# Replacements in a nanobody against bacterial acylphosphatase

The starting design is a nanobody modelled against two helices and a neighbouring loop of a bacterial acylphosphatase. All structures and binding outcomes here come from computed complexes, not from measurements.

Target sequence: MKRAHIWVSGKVQGVFYRATAKEIAKRLRLKGWVRNLPDGRVEIVAEGDEDALRAFVDWCWEGPPLARVEDVKVVWEEATGEFDDFYVRY

Starting binder: EVQLLESGGGEVQPGGSLRLSCAASGFTLRWKSMSWYRQAPGKQREWVSTIVPGDYTYYAESVKGRFTISRDNAKNTLYLQMSSLRAEDTAVYYCAKLVISGGYGYRGEKYYYWGQGTLVTVKP

In silico complex, binder last:
Amino acid sequence: MKRAHIWVSGKVQGVFYRATAKEIAKRLRLKGWVRNLPDGRVEIVAEGDEDALRAFVDWCWEGPPLARVEDVKVVWEEATGEFDDFYVRY
Amino acid sequence: EVQLLESGGGEVQPGGSLRLSCAASGFTLRWKSMSWYRQAPGKQREWVSTIVPGDYTYYAESVKGRFTISRDNAKNTLYLQMSSLRAEDTAVYYCAKLVISGGYGYRGEKYYYWGQGTLVTVKP
Repeated sequence: MKRAHIWVSGKVQGVFYRATAKEIAKRLRLKGWVRNLPDGRVEIVAEGDEDALRAFVDWCWEGPPLARVEDVKVVWEEATGEFDDFYVRY
Repeated sequence: EVQLLESGGGEVQPGGSLRLSCAASGFTLRWKSMSWYRQAPGKQREWVSTIVPGDYTYYAESVKGRFTISRDNAKNTLYLQMSSLRAEDTAVYYCAKLVISGGYGYRGEKYYYWGQGTLVTVKP
């Protein structure tokens, strides 16, 4: 089990990014959260299977159809197992 | 080394159906986002549909309810099932793979690998 801390830059707020990320994360059995940052980025923490997590990071570059993703920063960390579900945070 | 080969295009009557295929080689489809685009004569290439890891799917409004994107991971093949076809669906259809390039700690760049396309003609 791995953990990724992710920051997404671009036209990524107000385009259903958080809701879509939640749905995809659930389909991939990932746990964690997604939120909008005041600086216009989206921040994600996700834990789960390494292959699923790498696929999720690849999707972050695509984003939902209305998004225009310019950058994705990923920091890989030790999984804590602290999450029971995947949530949108505020 | 990445190759995308579309097939299944042809002529069809309005209201008809076609299934397009995109055979992929040089990578495994299962964990990648894959898309269909189309280009009608004299127009810009437009997005049609995307399937992402976990088999979540998106559709352009113009094709929602009529087209279905899917894939067969064992055959490494992407599909687009088209039904209720209309004259405005006439186009060359391309499958596309998003590729991310970039260095560690630097802004990545994205681009698409494209197949050669397959022509769909809906008769008037």

Numbering is sequential along each chain, with no antibody scheme. The binder's CDR2 lies across target T20, E23, I24, R27 and L28, reaching W59 and P65. CDR1 sits near target A55 and D58, and CDR3 near target W61 and E62. Each trial is compared with the reference, the best design so far.

## 1. L98→R

Binder L98, in CDR3, rests against target E62. Does L98→R hurt binding?

No, it is predicted to help greatly, and this variant becomes the reference. Arginine forms salt bridges with target D58 and E62, hydrogen-bonds to the D58 backbone and touches W61. Binder S33 also gains hydrogen bonds to target D58. A positive charge probably suits this acidic patch.

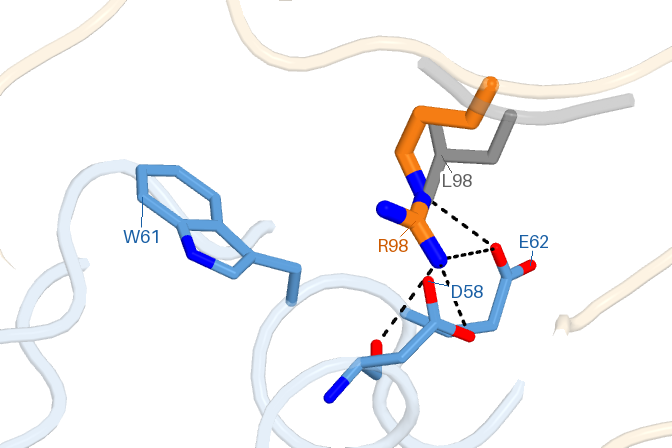
L98→R, with the old side chain gray, the new one orange, and target D58, W61 and E62 blue. Here and below, any dashes link polar atoms that lie close in one sampled model; the discussion ignores those that don't recur across predictions.

## 2. W31→L

Binder W31, in CDR1, touches target D51 and A55. Does W31→L make a weaker binder?

Not weaker, just about equivalent in the prediction, so the reference stays. Leucine keeps only target A55, suggesting that the large ring is dispensable.

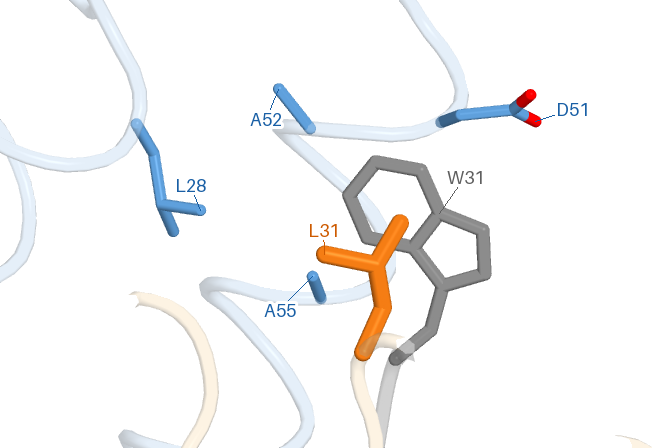
W31→L beside target L28, D51, A52 and A55.

## 3. R98→M

Binder R98 pairs with target D58 and E62. Is R98→M expected to keep, gain or lose binding?

It is expected to lose binding. Methionine touches target W61 and E62, but the salt bridges from this position go, as do binder S33's hydrogen bonds. Length apparently cannot substitute for charge.

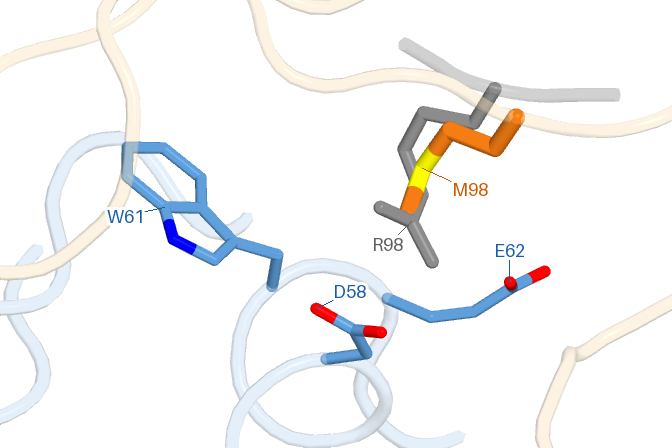
R98→M beside target D58, W61 and E62.

## 4. K110→Y

Binder K110, in CDR3, touches target W61 and hydrogen-bonds to the V69 backbone. Does K110→Y harm binding?

Yes, predicted binding suffers badly. Tyrosine finds no lasting contact, perhaps because its rigid ring cannot follow the flexible lysine's path.

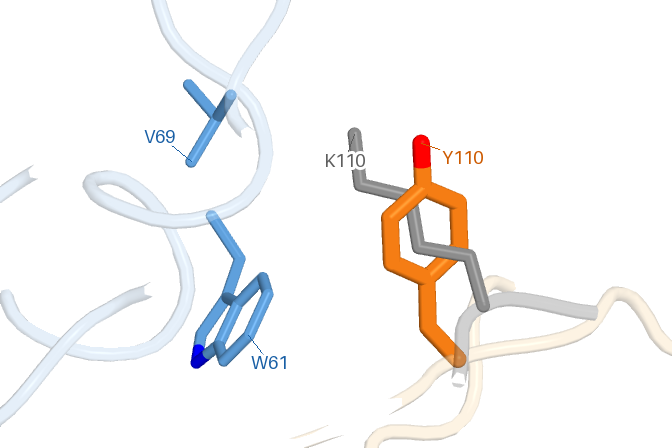
K110→Y beside target W61 and V69.

## 5. R98→Y

Would R98→Y, replacing the arginine between target D58 and E62, weaken the binder?

Yes, it is modelled as a weaker binder. Tyrosine only leans on target E62. As with methionine, the missing positive charge is the likely cost.

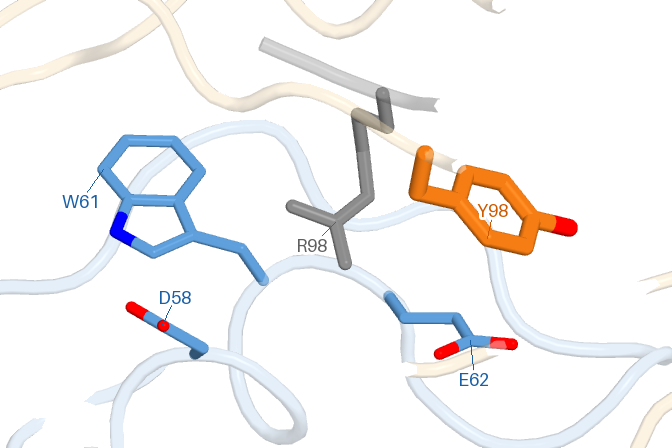
R98→Y beside target D58, W61 and E62.

## 6. S33→I

Binder S33, in CDR1, hydrogen-bonds to target D58 and touches E62. Should S33→I keep, gain or lose binding?

It is predicted to gain, and joins R98 in the reference. Isoleucine lies against both acids, while binder W31 and P53 make additional contacts. Closer nonpolar packing may outweigh the loss of the bonds that serine and binder R98 made to target D58.

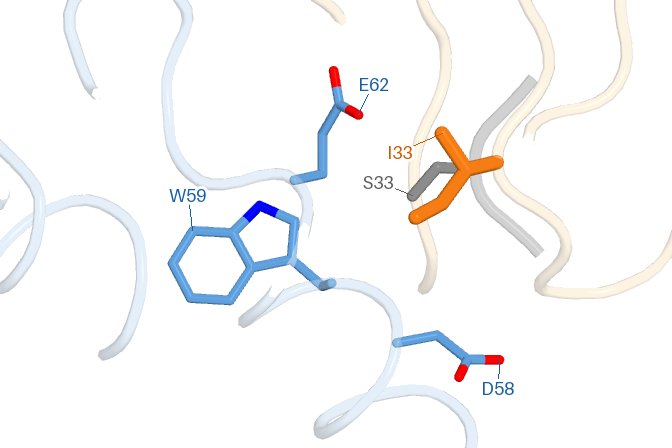
S33→I beside target D58, W59 and E62.

## 7. Y58→D

Binder Y58, in CDR2, lies on target P64 and P65 and hydrogen-bonds to W59 and the G63 backbone. Does Y58→D hurt?

Yes, computed binding drops sharply. Aspartate merely grazes target P65. It is probably too short to reach the hydrogen-bond partners or cover the prolines.

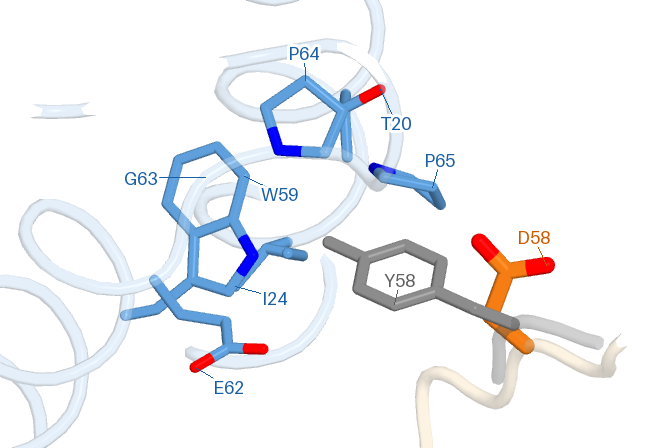
Y58→D beside target W59, G63, P64 and P65.

## 8. Y56→L

Binder Y56, in CDR2, spans target T20, E23, I24 and R27. Is the Y56→L variant weaker?

Yes, it is predicted to be much weaker. Leucine reaches only target E23 and I24, and binder Y58 loses its hydrogen bonds. The ring may both cover the helix and steady its neighbour.

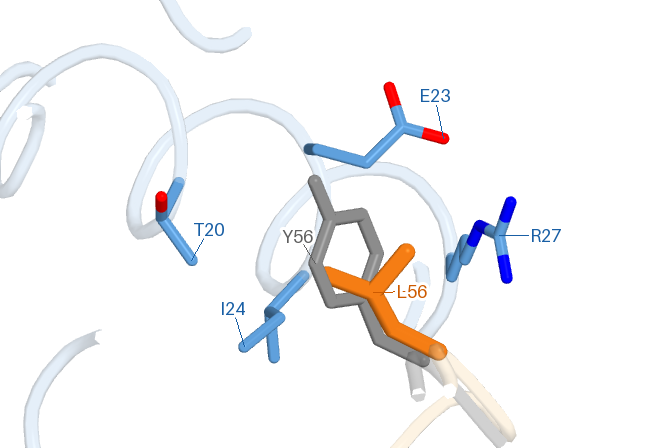
Y56→L beside target T20, E23, I24 and R27.

## 9. I33→N

Binder I33 sits against target D58 and E62. Will I33→N keep, gain or lose binding?

A large loss is expected. Asparagine hydrogen-bonds to target D58 and still touches E62, but binder K110 loses a salt bridge with target E62. Together with serine, this suggests that nonpolar packing is worth more here than hydrogen bonds, which must compete with water.

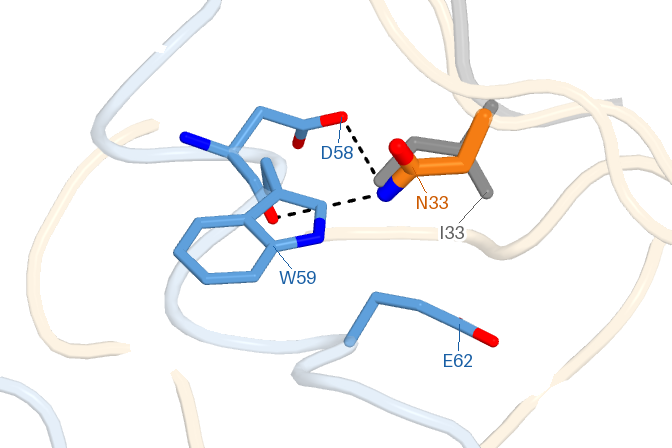
I33→N beside target D58, W59 and E62.

## 10. D55→G

Binder D55, in CDR2, hydrogen-bonds through its backbone to target R27. Does D55→G damage binding?

Yes, severely, according to the prediction. Glycine hardly meets target R27, and binder W31 and P53 lose contact with target L28. Although the bond uses the backbone, glycine's flexibility may unsettle the turn that presents it.

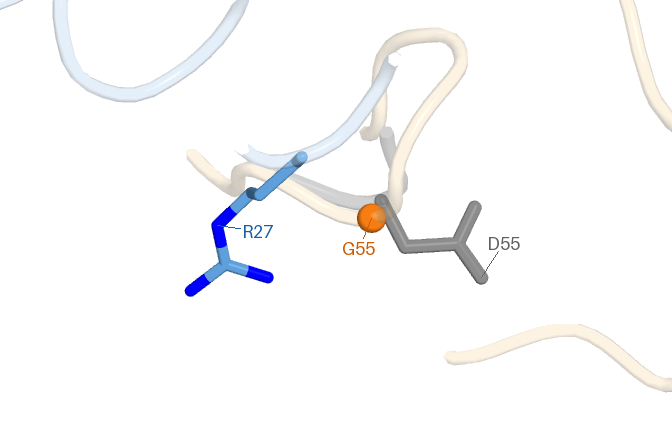
D55→G beside target R27.

## 11. W31→L

Binder W31 now touches target L28, D51, A52 and A55. Does W31→L weaken this reference?

Not weaker; it is predicted to be stronger, and L31 is carried forward. Leucine touches only target A55, so the contacts do not explain the gain. The same replacement is neutral in trial 2, without binder I33, suggesting that its effect depends on that neighbour.

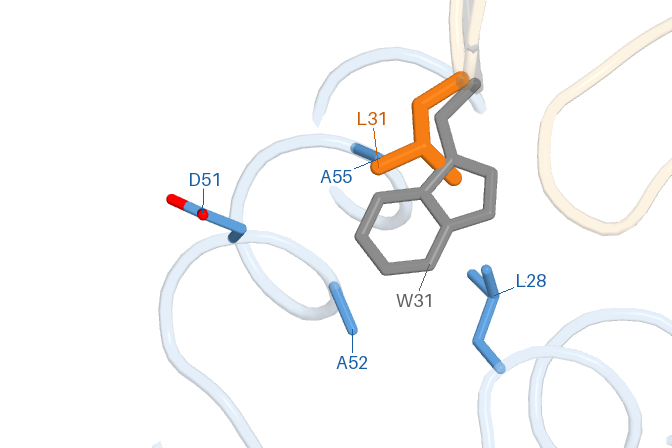
W31→L beside target L28, D51, A52 and A55.

## 12. I100→Y

Binder I100, in CDR3, rests on target D58 and W61. Is I100→Y likely to keep, gain or lose binding?

It is predicted to lose binding. Tyrosine keeps target W61 and adds a hydrogen bond to E62, but leaves D58. The compact isoleucine may fit this surface better.

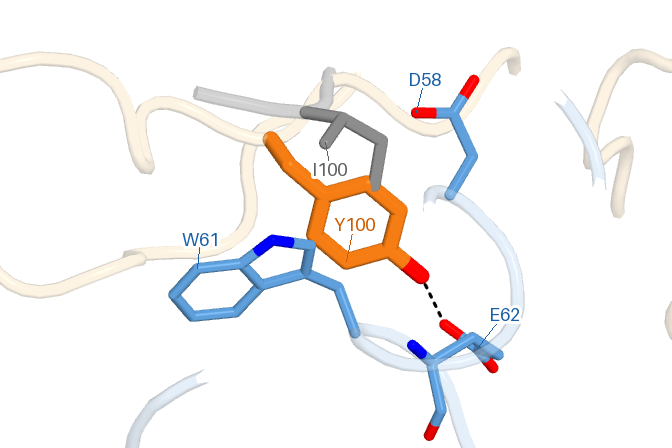
I100→Y beside target D58, W61 and E62.

## 13. L31→M

Binder L31 touches target A55. Does L31→M hurt binding?

No, it is computed to be essentially neutral, and the reference keeps leucine. Methionine reaches target L28 as well as A55, but the extra contact seems to add little.

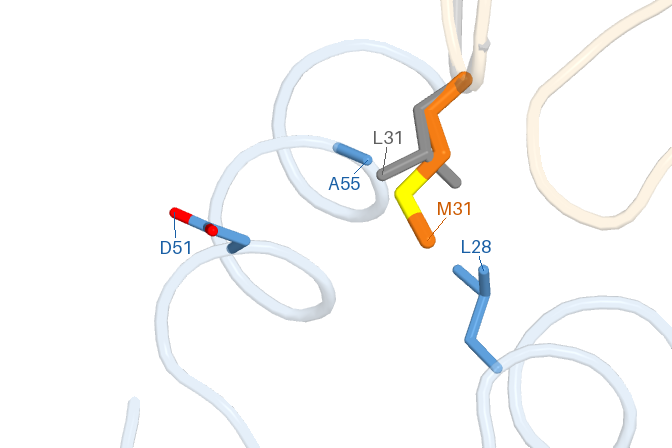
L31→M beside target L28, D51 and A55.

## 14. Y56→V

Binder Y56 still covers target T20, E23, I24 and R27. Does Y56→V give a weaker binder?

Yes, a far weaker one in the model. Valine misses target T20 while keeping the others, and binder Y58 loses its bond to target G63. As with leucine, a smaller aliphatic group seems unable to stand in for the ring.

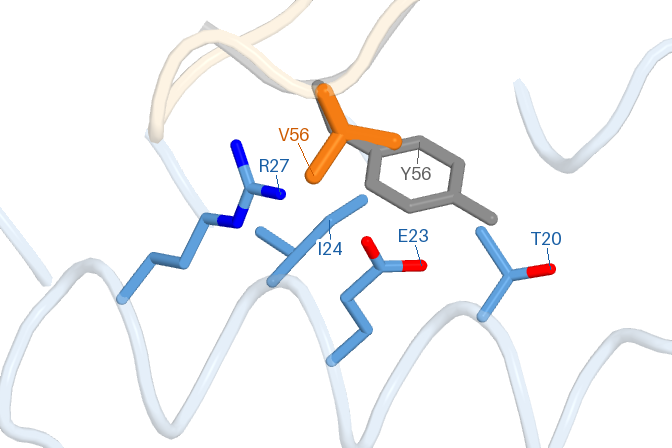
Y56→V beside target T20, E23, I24 and R27.

## 15. Y58→N

Binder Y58 touches target T20, P64 and P65 and hydrogen-bonds to W59 and G63. Should Y58→N keep, gain or lose binding?

It is expected to lose a great deal. Only the contact with target P65 survives. Since neutral asparagine fares poorly too, aspartate's result probably reflects lost reach and ring surface rather than charge alone.

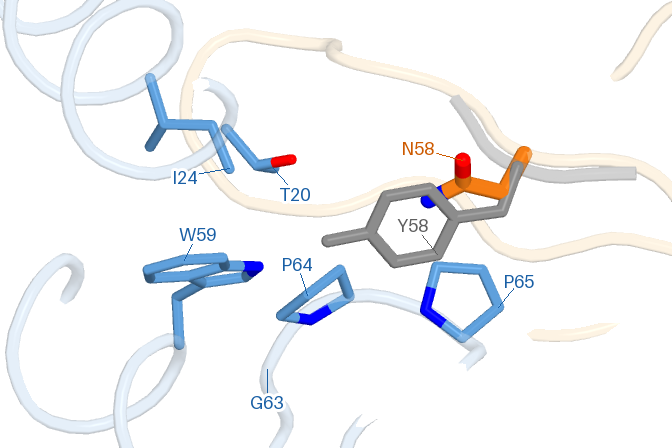
Y58→N beside target T20, W59, G63, P64 and P65.

## 16. G54→A

The backbone of binder G54, in CDR2, hydrogen-bonds to target R27. Does G54→A impair binding?

Yes, predicted binding suffers greatly. Alanine keeps the bond and touches target R27 and L28, but binder V52, Y58 and I100 each lose contact elsewhere. The added methyl may strain the turn or nudge the binder out of place.

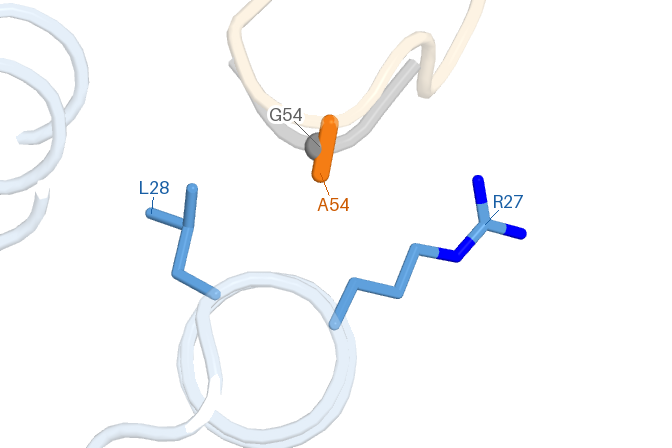
G54→A beside target R27 and L28.

## 17. P53→W

Binder P53, in CDR2, sits against target L28 and A55. Does P53→W weaken the binder?

Yes, it is predicted to be far weaker. The variant cannot be placed reliably on the target, so its contacts are unknown. Tryptophan may simply be too bulky for the space.

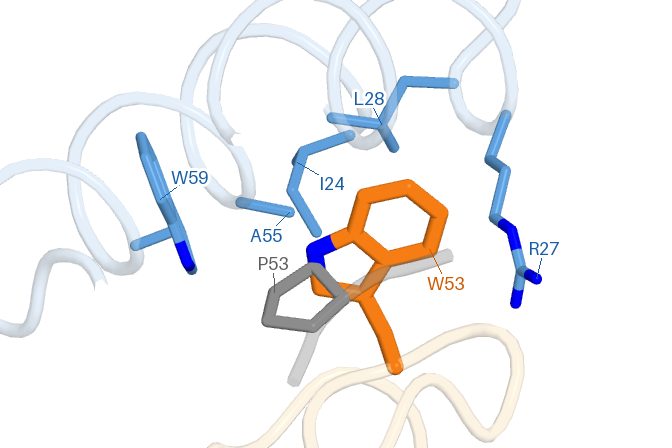
P53→W beside target I24, R27, L28, A55 and W59.

## 18. P53→A

Is P53→A, at that same spot against target L28 and A55, expected to keep, gain or lose binding?

It is expected to keep it, and the reference stays. Alanine preserves both contacts, suggesting that small size matters more than proline's ring.

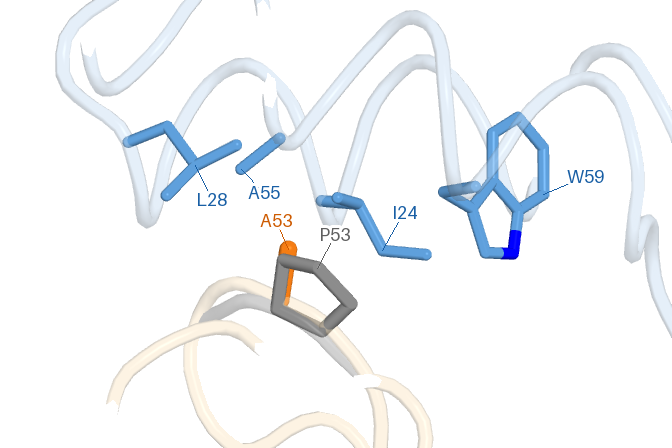
P53→A beside target I24, L28, A55 and W59.

## What does this target want from a binder?

The best design in the series carries L98→R, S33→I and W31→L. It is predicted to bind far better than the start, with a confidently modelled interface.

Final binder: EVQLLESGGGEVQPGGSLRLSCAASGFTLRLKIMSWYRQAPGKQREWVSTIVPGDYTYYAESVKGRFTISRDNAKNTLYLQMSSLRAEDTAVYYCAKRVISGGYGYRGEKYYYWGQGTLVTVKP

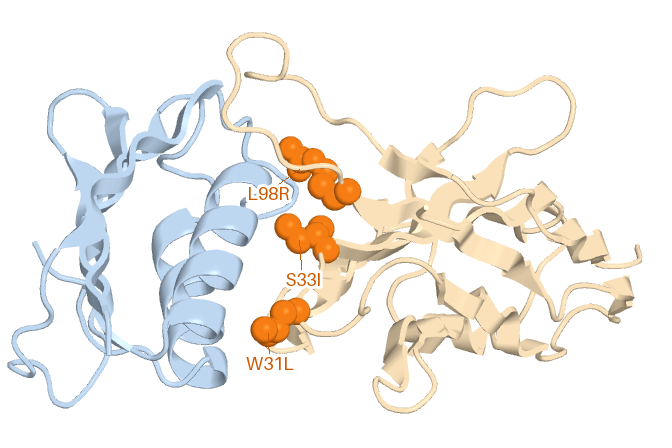
The whole final complex, with the target pale blue, the binder pale orange and side chains that differ from the start as orange spheres.

The predictions favor a binder with two CDR2 tyrosines: Y56 across the target helix from T20 to R27, and Y58 against target W59 and the G63–P65 loop. They also favor a small residue at binder position 53, proline or alanine, followed by G54 and D55, whose backbones meet target R27.

Around target D58, W61 and E62, they favor positive charge from binder R98 and K110, both finally paired with target E62, alongside nonpolar packing from binder I33 and I100. Binder position 31 is more tolerant, with leucine and methionine about equal once I33 is present.

In the binder, they argue against shrinking either tyrosine, putting great bulk at 53, adding a methyl at 54, using glycine at 55, making 33 polar, removing the charge at 98, or placing tyrosine at 100 or 110. An added contact or hydrogen bond does not by itself mean better predicted binding.